User: The target is a GNAT family acetyltransferase: MNLEYRRATEQDYYFAFNLKKSAEYGPINAIFGWDEVLQQQMHAEEWAVGKPMLICIDGIAVGSYKIEINAGHIHFCRFFLLPEHQGRGIGSKVLNQLITLAKEKQLPCKLSHLQGNRVGELYARFGFVIDDCDSQFVYMSRQ

The starting minibinder is: MKKKLFLTDKDKMILYHLAHYAEQFSEAVSAGDEELAEEKLAKLISFIDKNADYFVKFYKRVLSQ

Predicted structure:
């Protein structure tokens, strides 16, 4: 397995939306109701702010993540993997890169995830703790 | 001295849905489609009601900044 990371380009726009939908359709639909037009608009706005990193196996994109460096913290978001690539340690390798970057920048990491998303277990194993939560979101940080 | 409003991921999710439902209502009104406008208004009100606690907390957070 040859795991590589690359910055998304405009050619990856459609793949990135389909990846988001694959990962988030269930939780978003259960909490808010899935509105395709709205989700496309949100994707376009997030894309204009900054493109994600793509997670590639043997040159083929299988996931994404996004790291935003803010004044007092690093925000980790848009972390998705196609279902057939989950459970293979890929998420652990991505989080190790995030933690290494956080050490280099001397900044804490912050993230959130929708309720019902099992990704929170992975975050907890990497030292993220819950700062707050509600019926829809869980907010976590790592010092 | 300029202070920016900080928005969490939940803030963005809720506010984008709110704006979307409000726009759907406005478009139905502009089109003169009274039945559709009633439908869109009901959906907007339902969304506000479902998330009422969030909007109260958000308003208080904005005032404290």
């Amino acid at each position: 397995m040859n795991l590589e990371y690359r910055r998304a380009t405009e050619q990856d726009y459609y793949f990135a939306f389909n990846l988001k939908k694959s990962a988030e359709y269930g939780p978003i639909n259960a909490i808010f109701g899935w509105d395709e037009v709205l989700q496309q608009q949100m994707h376009a706005e997030e894309w204009a702010v900054g493109k994600p990193m793509l997670i590639c196996i043997d040159g083929i994109a299988v996931g994404s993540y996004k790291i935003e460096i803010n004044a007092g913290h690093i925000h980790f978001c848009r972390f998705f993997l196609l279902p057939e690539h989950q459970g293979r340690g890929i998420g652990s390798k991505v989080l190790n890169q995030l933690i290494t970057l956080a050490k280099e920048k001397q900044l804490p990491c912050k993230l959130s995830h929708l309720q019902g998303n099992r990704v929170g277990e992975l975050y907890a194993r990497f030292g993220f703790v819950i700062d707050d939560c509600d019926s829809q979101f869980v907010y976590m940080s790592r010092q | 001295m300029k202070k920016k409003l900080f928005l969490t991921d939940k803030d963005k999710m809720i506010l984008y849905h709110l704006a979307h439902y409000a726009e759907q209502f406005s478009e139905a009104v502009s089109a003169g489609d009274e039945e559709l406008a009633e439908e869109k208004l009901a959906k907007l009100i339902s969304f506000i009601d479902k998330n009422a606690d969030y909007f109260v907390k958000f308003y208080k957070r904005v005032l404290s900044q």

Advisor: All structures and binding outcomes here are computed predictions, not measurements.

User: What's the predicted binding outcome of I14L/K50I in the binder?

Advisor: No meaningful shift, so the starting design remains the incumbent. In helix 1, L14 rests against target F32 just as isoleucine does. In helix 2, I50 gives up a hydrogen bond to the backbone of target I31, which appears dispensable here.

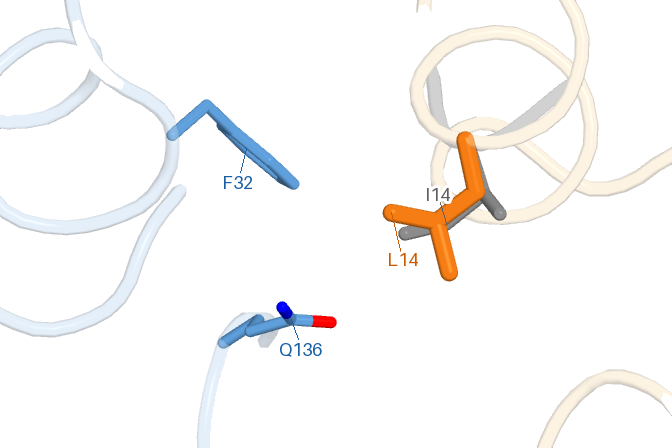
I14L near target F32 and Q136, with the old side chain gray, the new one orange and target residues blue. Here and below, any dashes link polar atoms that lie close in one sampled model; the text follows the consensus of the predictions, so the two can differ.

User: Does H17Q/Y21V make this binder stickier?

Advisor: No, it is predicted to be less sticky. In the incumbent, H17 lies against target F32 and L38, while Y21 grazes F32. The mutant has no reliable pose, so contacts cannot show which mutation is responsible.

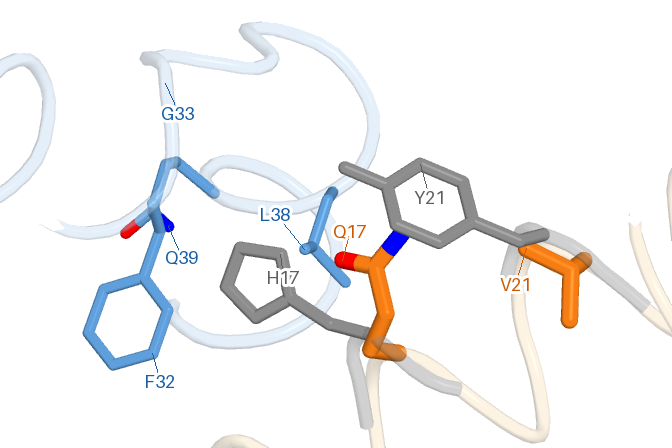
H17Q/Y21V with target F32, G33, L38 and Q39.

User: True or false: F6H/K10M strengthens binding.

Advisor: False; predicted binding is essentially unchanged. The binder's loop loses its contact with target H73. M10 meets target S112 and F137, without lysine's salt bridge to D134 or hydrogen bond to Q136. The binder shifts, and new hydrogen bonds from its D53 to target S135 may compensate.

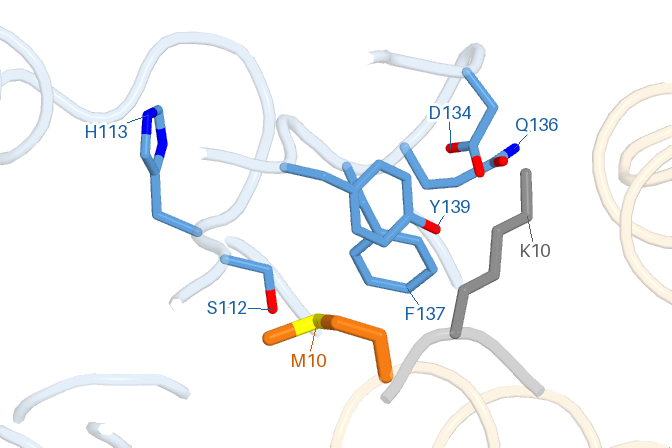
K10M with target S112, D134, Q136 and F137.

User: Following M13F, how does the binder compare with the incumbent?

Advisor: It is predicted to bind comparably. The ring keeps methionine's contacts with target I28, F32 and M42 and adds F137, while binder H17 loses target F32. This hydrophobic patch seems to accept either side chain.

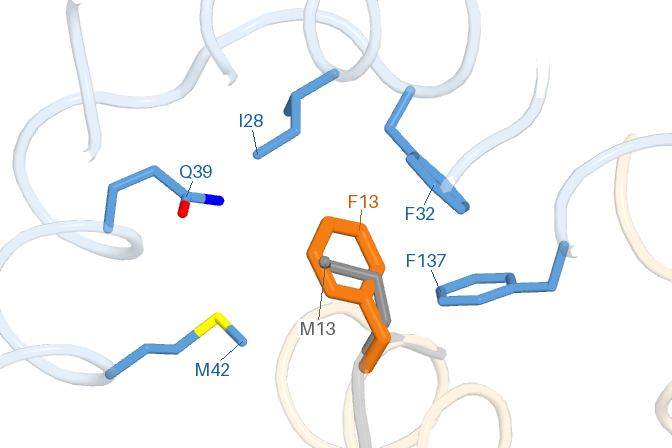
M13F among target I28, F32, M42 and F137.

User: Up, down, or flat: how does K10A affect binding?

Advisor: Flat, in the prediction. Alanine touches target F137 and Y139 but loses the bonds to D134 and Q136. Binder D53 reaches target D134 and S135, perhaps making up for the missing salt bridge.

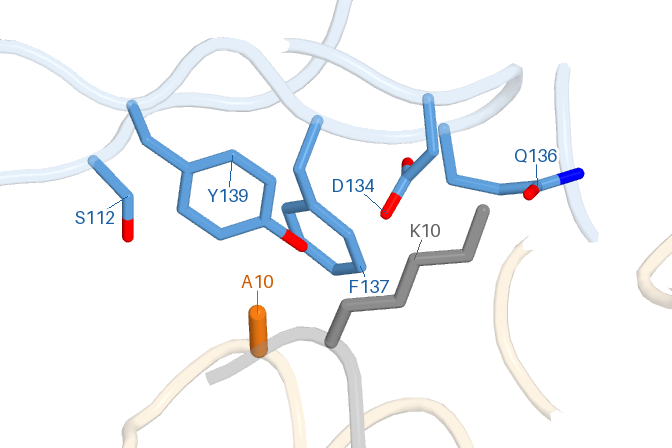
K10A with target D134, Q136, F137 and Y139.

User: What's the outcome of D9H/H17L?

Advisor: A predicted reduction in binding. The mutations replace both the carboxylate that hydrogen-bonds to target H75 and S112 and the ring against target F32 and L38. With no dependable pose for the mutant, either could be the cause.

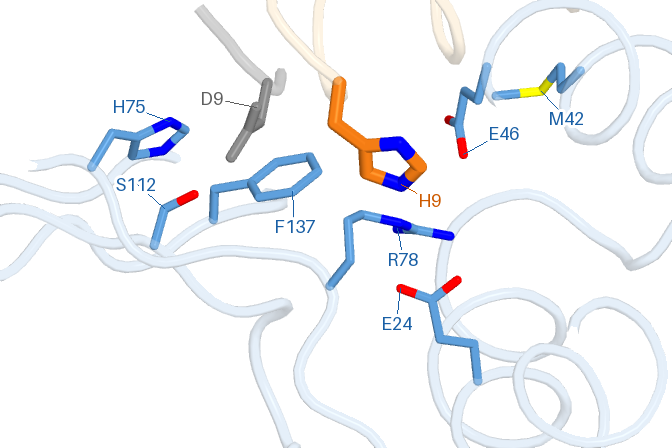
D9H with target H75, R78 and S112.

User: Does I14F/H20N make the binder stickier?

Advisor: No, less sticky, as modelled. The incumbent's I14 touches target F32, and its H20 hydrogen-bonds to target D35 and leans on L38. The new side chains cannot be placed reliably, leaving the cause open.

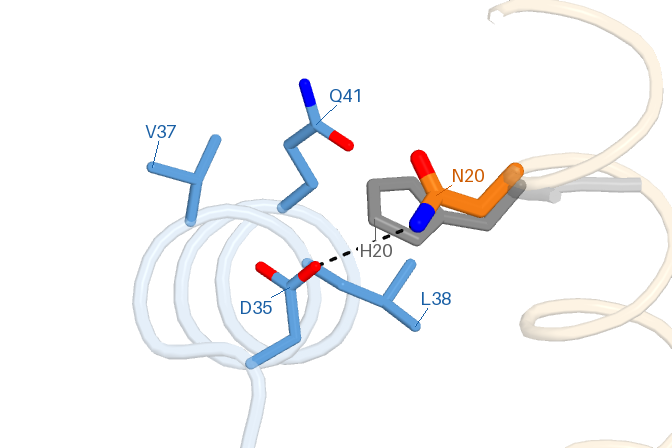
H20N with target D35, V37, L38 and Q41.

User: True or false: D9V/H20F strengthens binding.

Advisor: False; predicted binding gets weaker, and the pose is uncertain. Valine cannot reproduce aspartate's hydrogen bonds to target H75 and S112, nor phenylalanine histidine's bond to target D35. This pair alone cannot separate those losses.

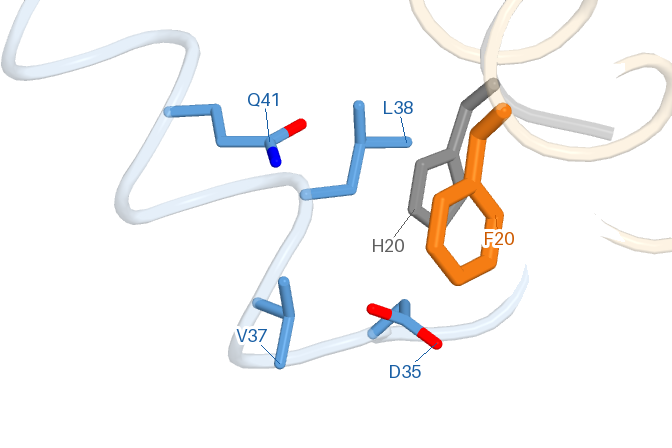
H20F with target D35, V37, L38 and Q41.

User: How does H20F/S30K compare with the incumbent?

Advisor: It is predicted to bind better and becomes the incumbent. F20 trades the hydrogen bond for broader packing across target D35, V37, L38 and Q41, and binder T8 and the K10 backbone gain hydrogen bonds to target Y139. Position 30 has no lasting contact before or after, so F20 is the likelier contributor, though it is not isolated. That casts suspicion on D9V in the previous mutant.

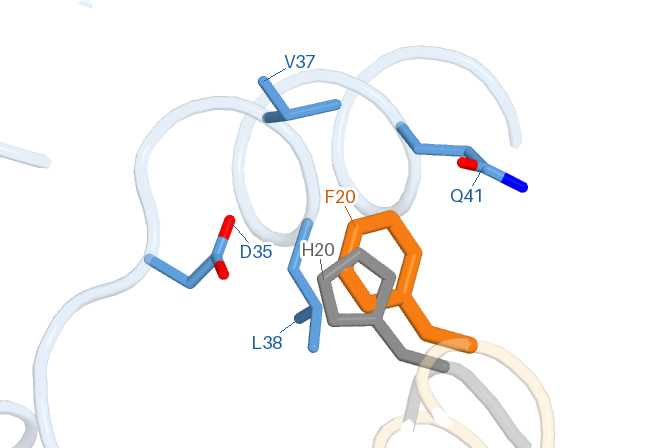
H20F beside target D35, V37, L38 and Q41.

User: Up, down, or flat: what does H17M do to binding?

Advisor: Up, by prediction, and this mutant is the new incumbent. Methionine meets the same target residues as histidine, F32 and L38. Its flexible, nonpolar chain probably suits these hydrophobic neighbours better than a polar ring does.

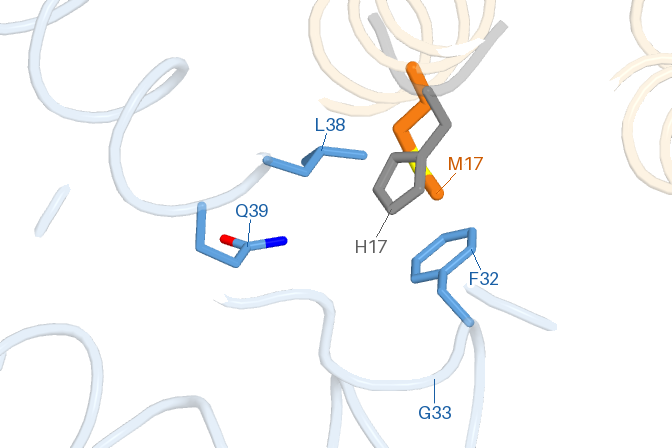
H17M with target F32 and L38.

User: What's the binding outcome of F20Y/Y21R?

Advisor: A predicted reduction. Y20 keeps target V37, L38 and Q41 and adds D35. R21 only brushes target L38, as tyrosine does, along with D35. These small contact changes do not explain the decline.

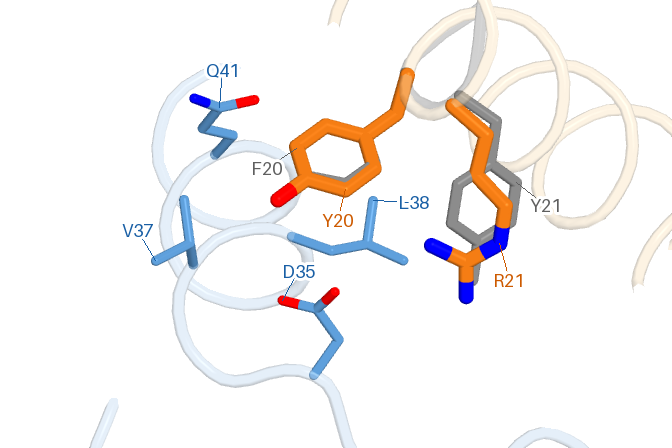
F20Y/Y21R with target D35, V37, L38 and Q41.

User: Does K12S make the binder stickier?

Advisor: No, it is expected to be about equally sticky. Lysine only skims target E68 and H75, so little seems lost when the shorter serine makes no stable contact.

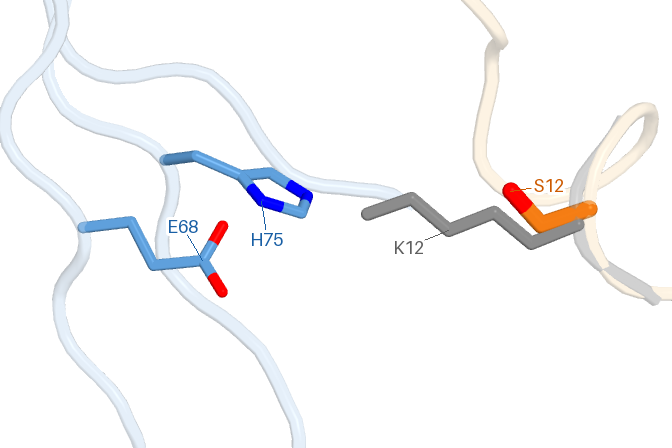
K12S near target E68 and H75.

User: True or false: F6L/I14Y strengthens binding.

Advisor: False; predicted binding gets much weaker. L6 loses a faint contact with target H73. Y14 hydrogen-bonds to target Q136 instead of packing against F32, and binder T8 loses its bond to target Y139. Reduced hydrophobic contact with F32 is a plausible cause, though neither mutation is tested alone.

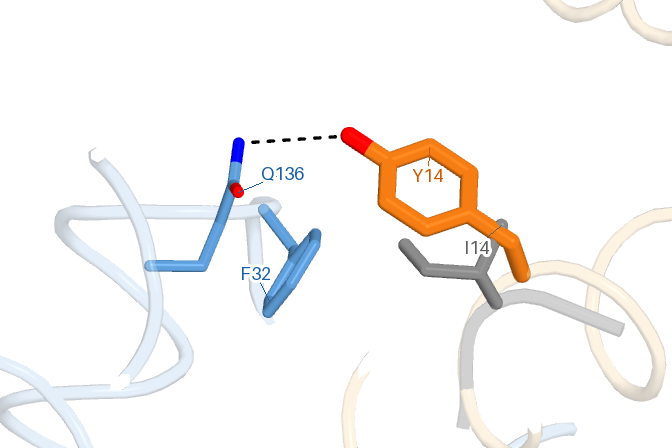
I14Y with target F32 and Q136.

User: Following Y16F/N51E, how does the binder compare?

Advisor: It is predicted to bind better and takes over as incumbent. Without the hydroxyl, F16 keeps target Q41 and M42 and exchanges charged E45 for nonpolar L38, plausibly a better match. In helix 2, E51 retains asparagine's hydrogen bond to target Q136. The gain could come from either mutation or both.

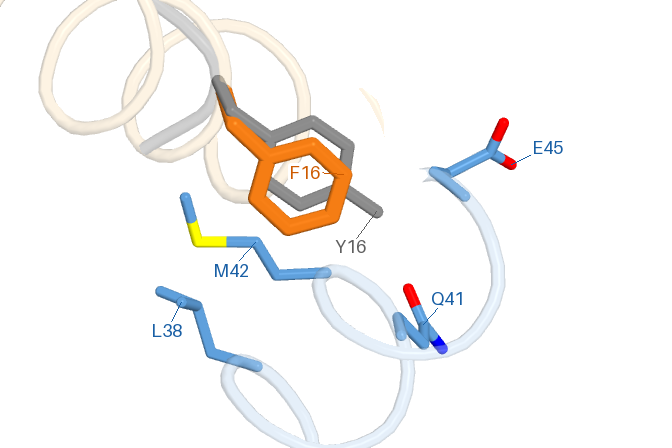
Y16F with target L38, Q41, M42 and E45.

User: Up, down, or flat: how does F20I affect binding?

Advisor: Sharply down, as computed. Isoleucine touches target Q41 and M42 but loses V37 and L38, and binder F16 also loses target L38. A new salt bridge from binder K43 to target D35 does not rescue it. The smaller, branched side chain apparently cannot cover this stretch of helix as a ring does.

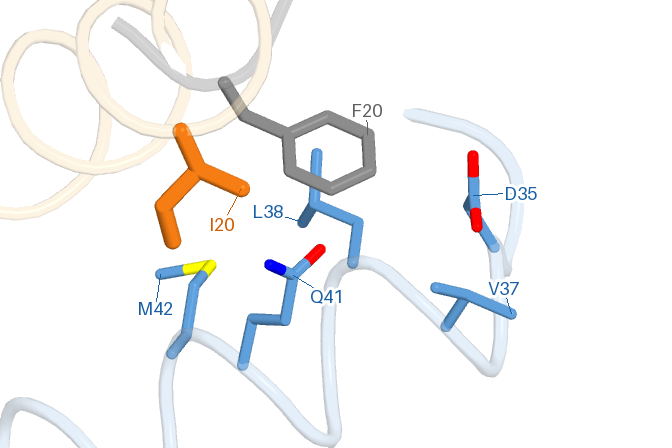
F20I with target V37, L38, Q41 and M42.

User: What's the binding outcome of K10Y/F16T?

Advisor: A large predicted reduction, with no trustworthy pose. The mutant lacks both the lysine that pairs with target D134 and the ring covering target L38, Q41 and M42. Position 10 tolerates alanine and methionine in earlier mutants, which points toward F16T, but bulky Y10 could also interfere.

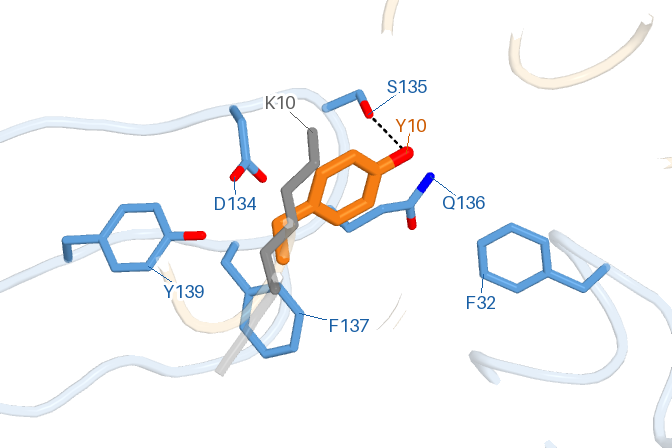
K10Y with target D134, Q136 and F137.

User: Does F20Y alone make the binder stickier?

Advisor: No, about equally sticky in the prediction. Tyrosine covers target V37, L38 and Q41 as phenylalanine does. This implicates Y21R in the earlier F20Y/Y21R decline, although the incumbent has since changed.

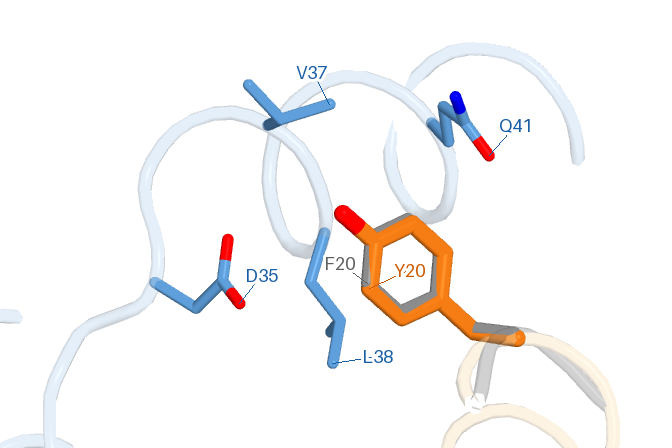
F20Y with target V37, L38 and Q41.

User: True or false: I14L/F20Y strengthens binding.

Advisor: False; predicted binding is essentially unchanged, and the incumbent stays. L14 keeps target F32, and Y20 keeps target V37, L38 and Q41, while binder M13 trades target M42 for F137. Both conservative mutations seem to preserve the packing that matters.

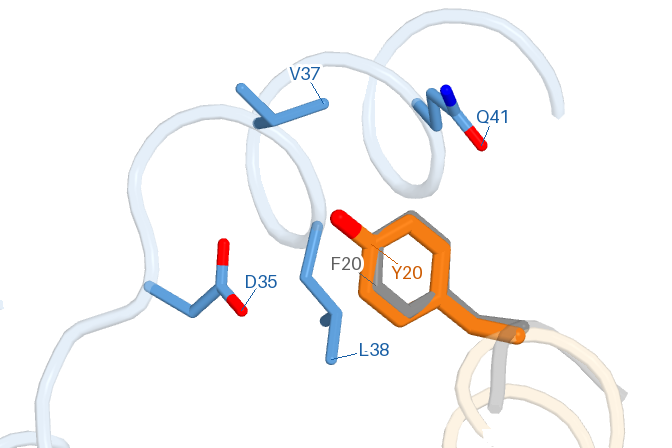
F20Y beside target D35, V37, L38 and Q41.

User: Which design is best overall?

Advisor: The one carrying Y16F/H17M/H20F/S30K/N51E, which has a confidently modelled interface and is predicted to bind far better than the start: MKKKLFLTDKDKMILFMLAFYAEQFSEAVKAGDEELAEEKLAKLISFIDKEADYFVKFYKRVLSQ

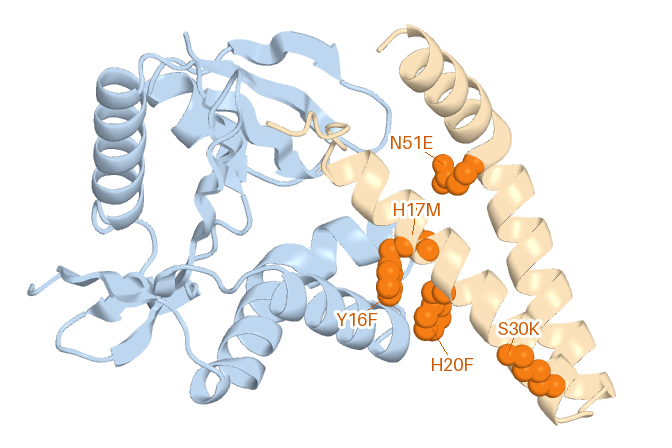
The final complex, with the target pale blue, the binder pale orange and the mutated side chains as orange spheres.

User: What does this target want from a binder?

Advisor: The predictions favor a hydrophobic face on binder helix 1, laid against target F32, V37, L38, Q41 and M42. On the binder, that means methionine or phenylalanine at 13, isoleucine or leucine at 14, methionine at 17, and phenylalanine or tyrosine at 20. Phenylalanine at 16 is favored together with glutamate at 51, which hydrogen-bonds to target Q136.

Among the other polar contacts, binder D9 appears worth keeping for its hydrogen bonds to target H75 and S112, whereas binder K10, K12 and K50 tolerate some substitution.

The clearest thing to avoid is replacing the ring at 20 with isoleucine, so hydrophobicity alone seems insufficient there. Paired mutations also argue, less directly, against losing D9, aromatic residues at 14, threonine at 16 and arginine at 21.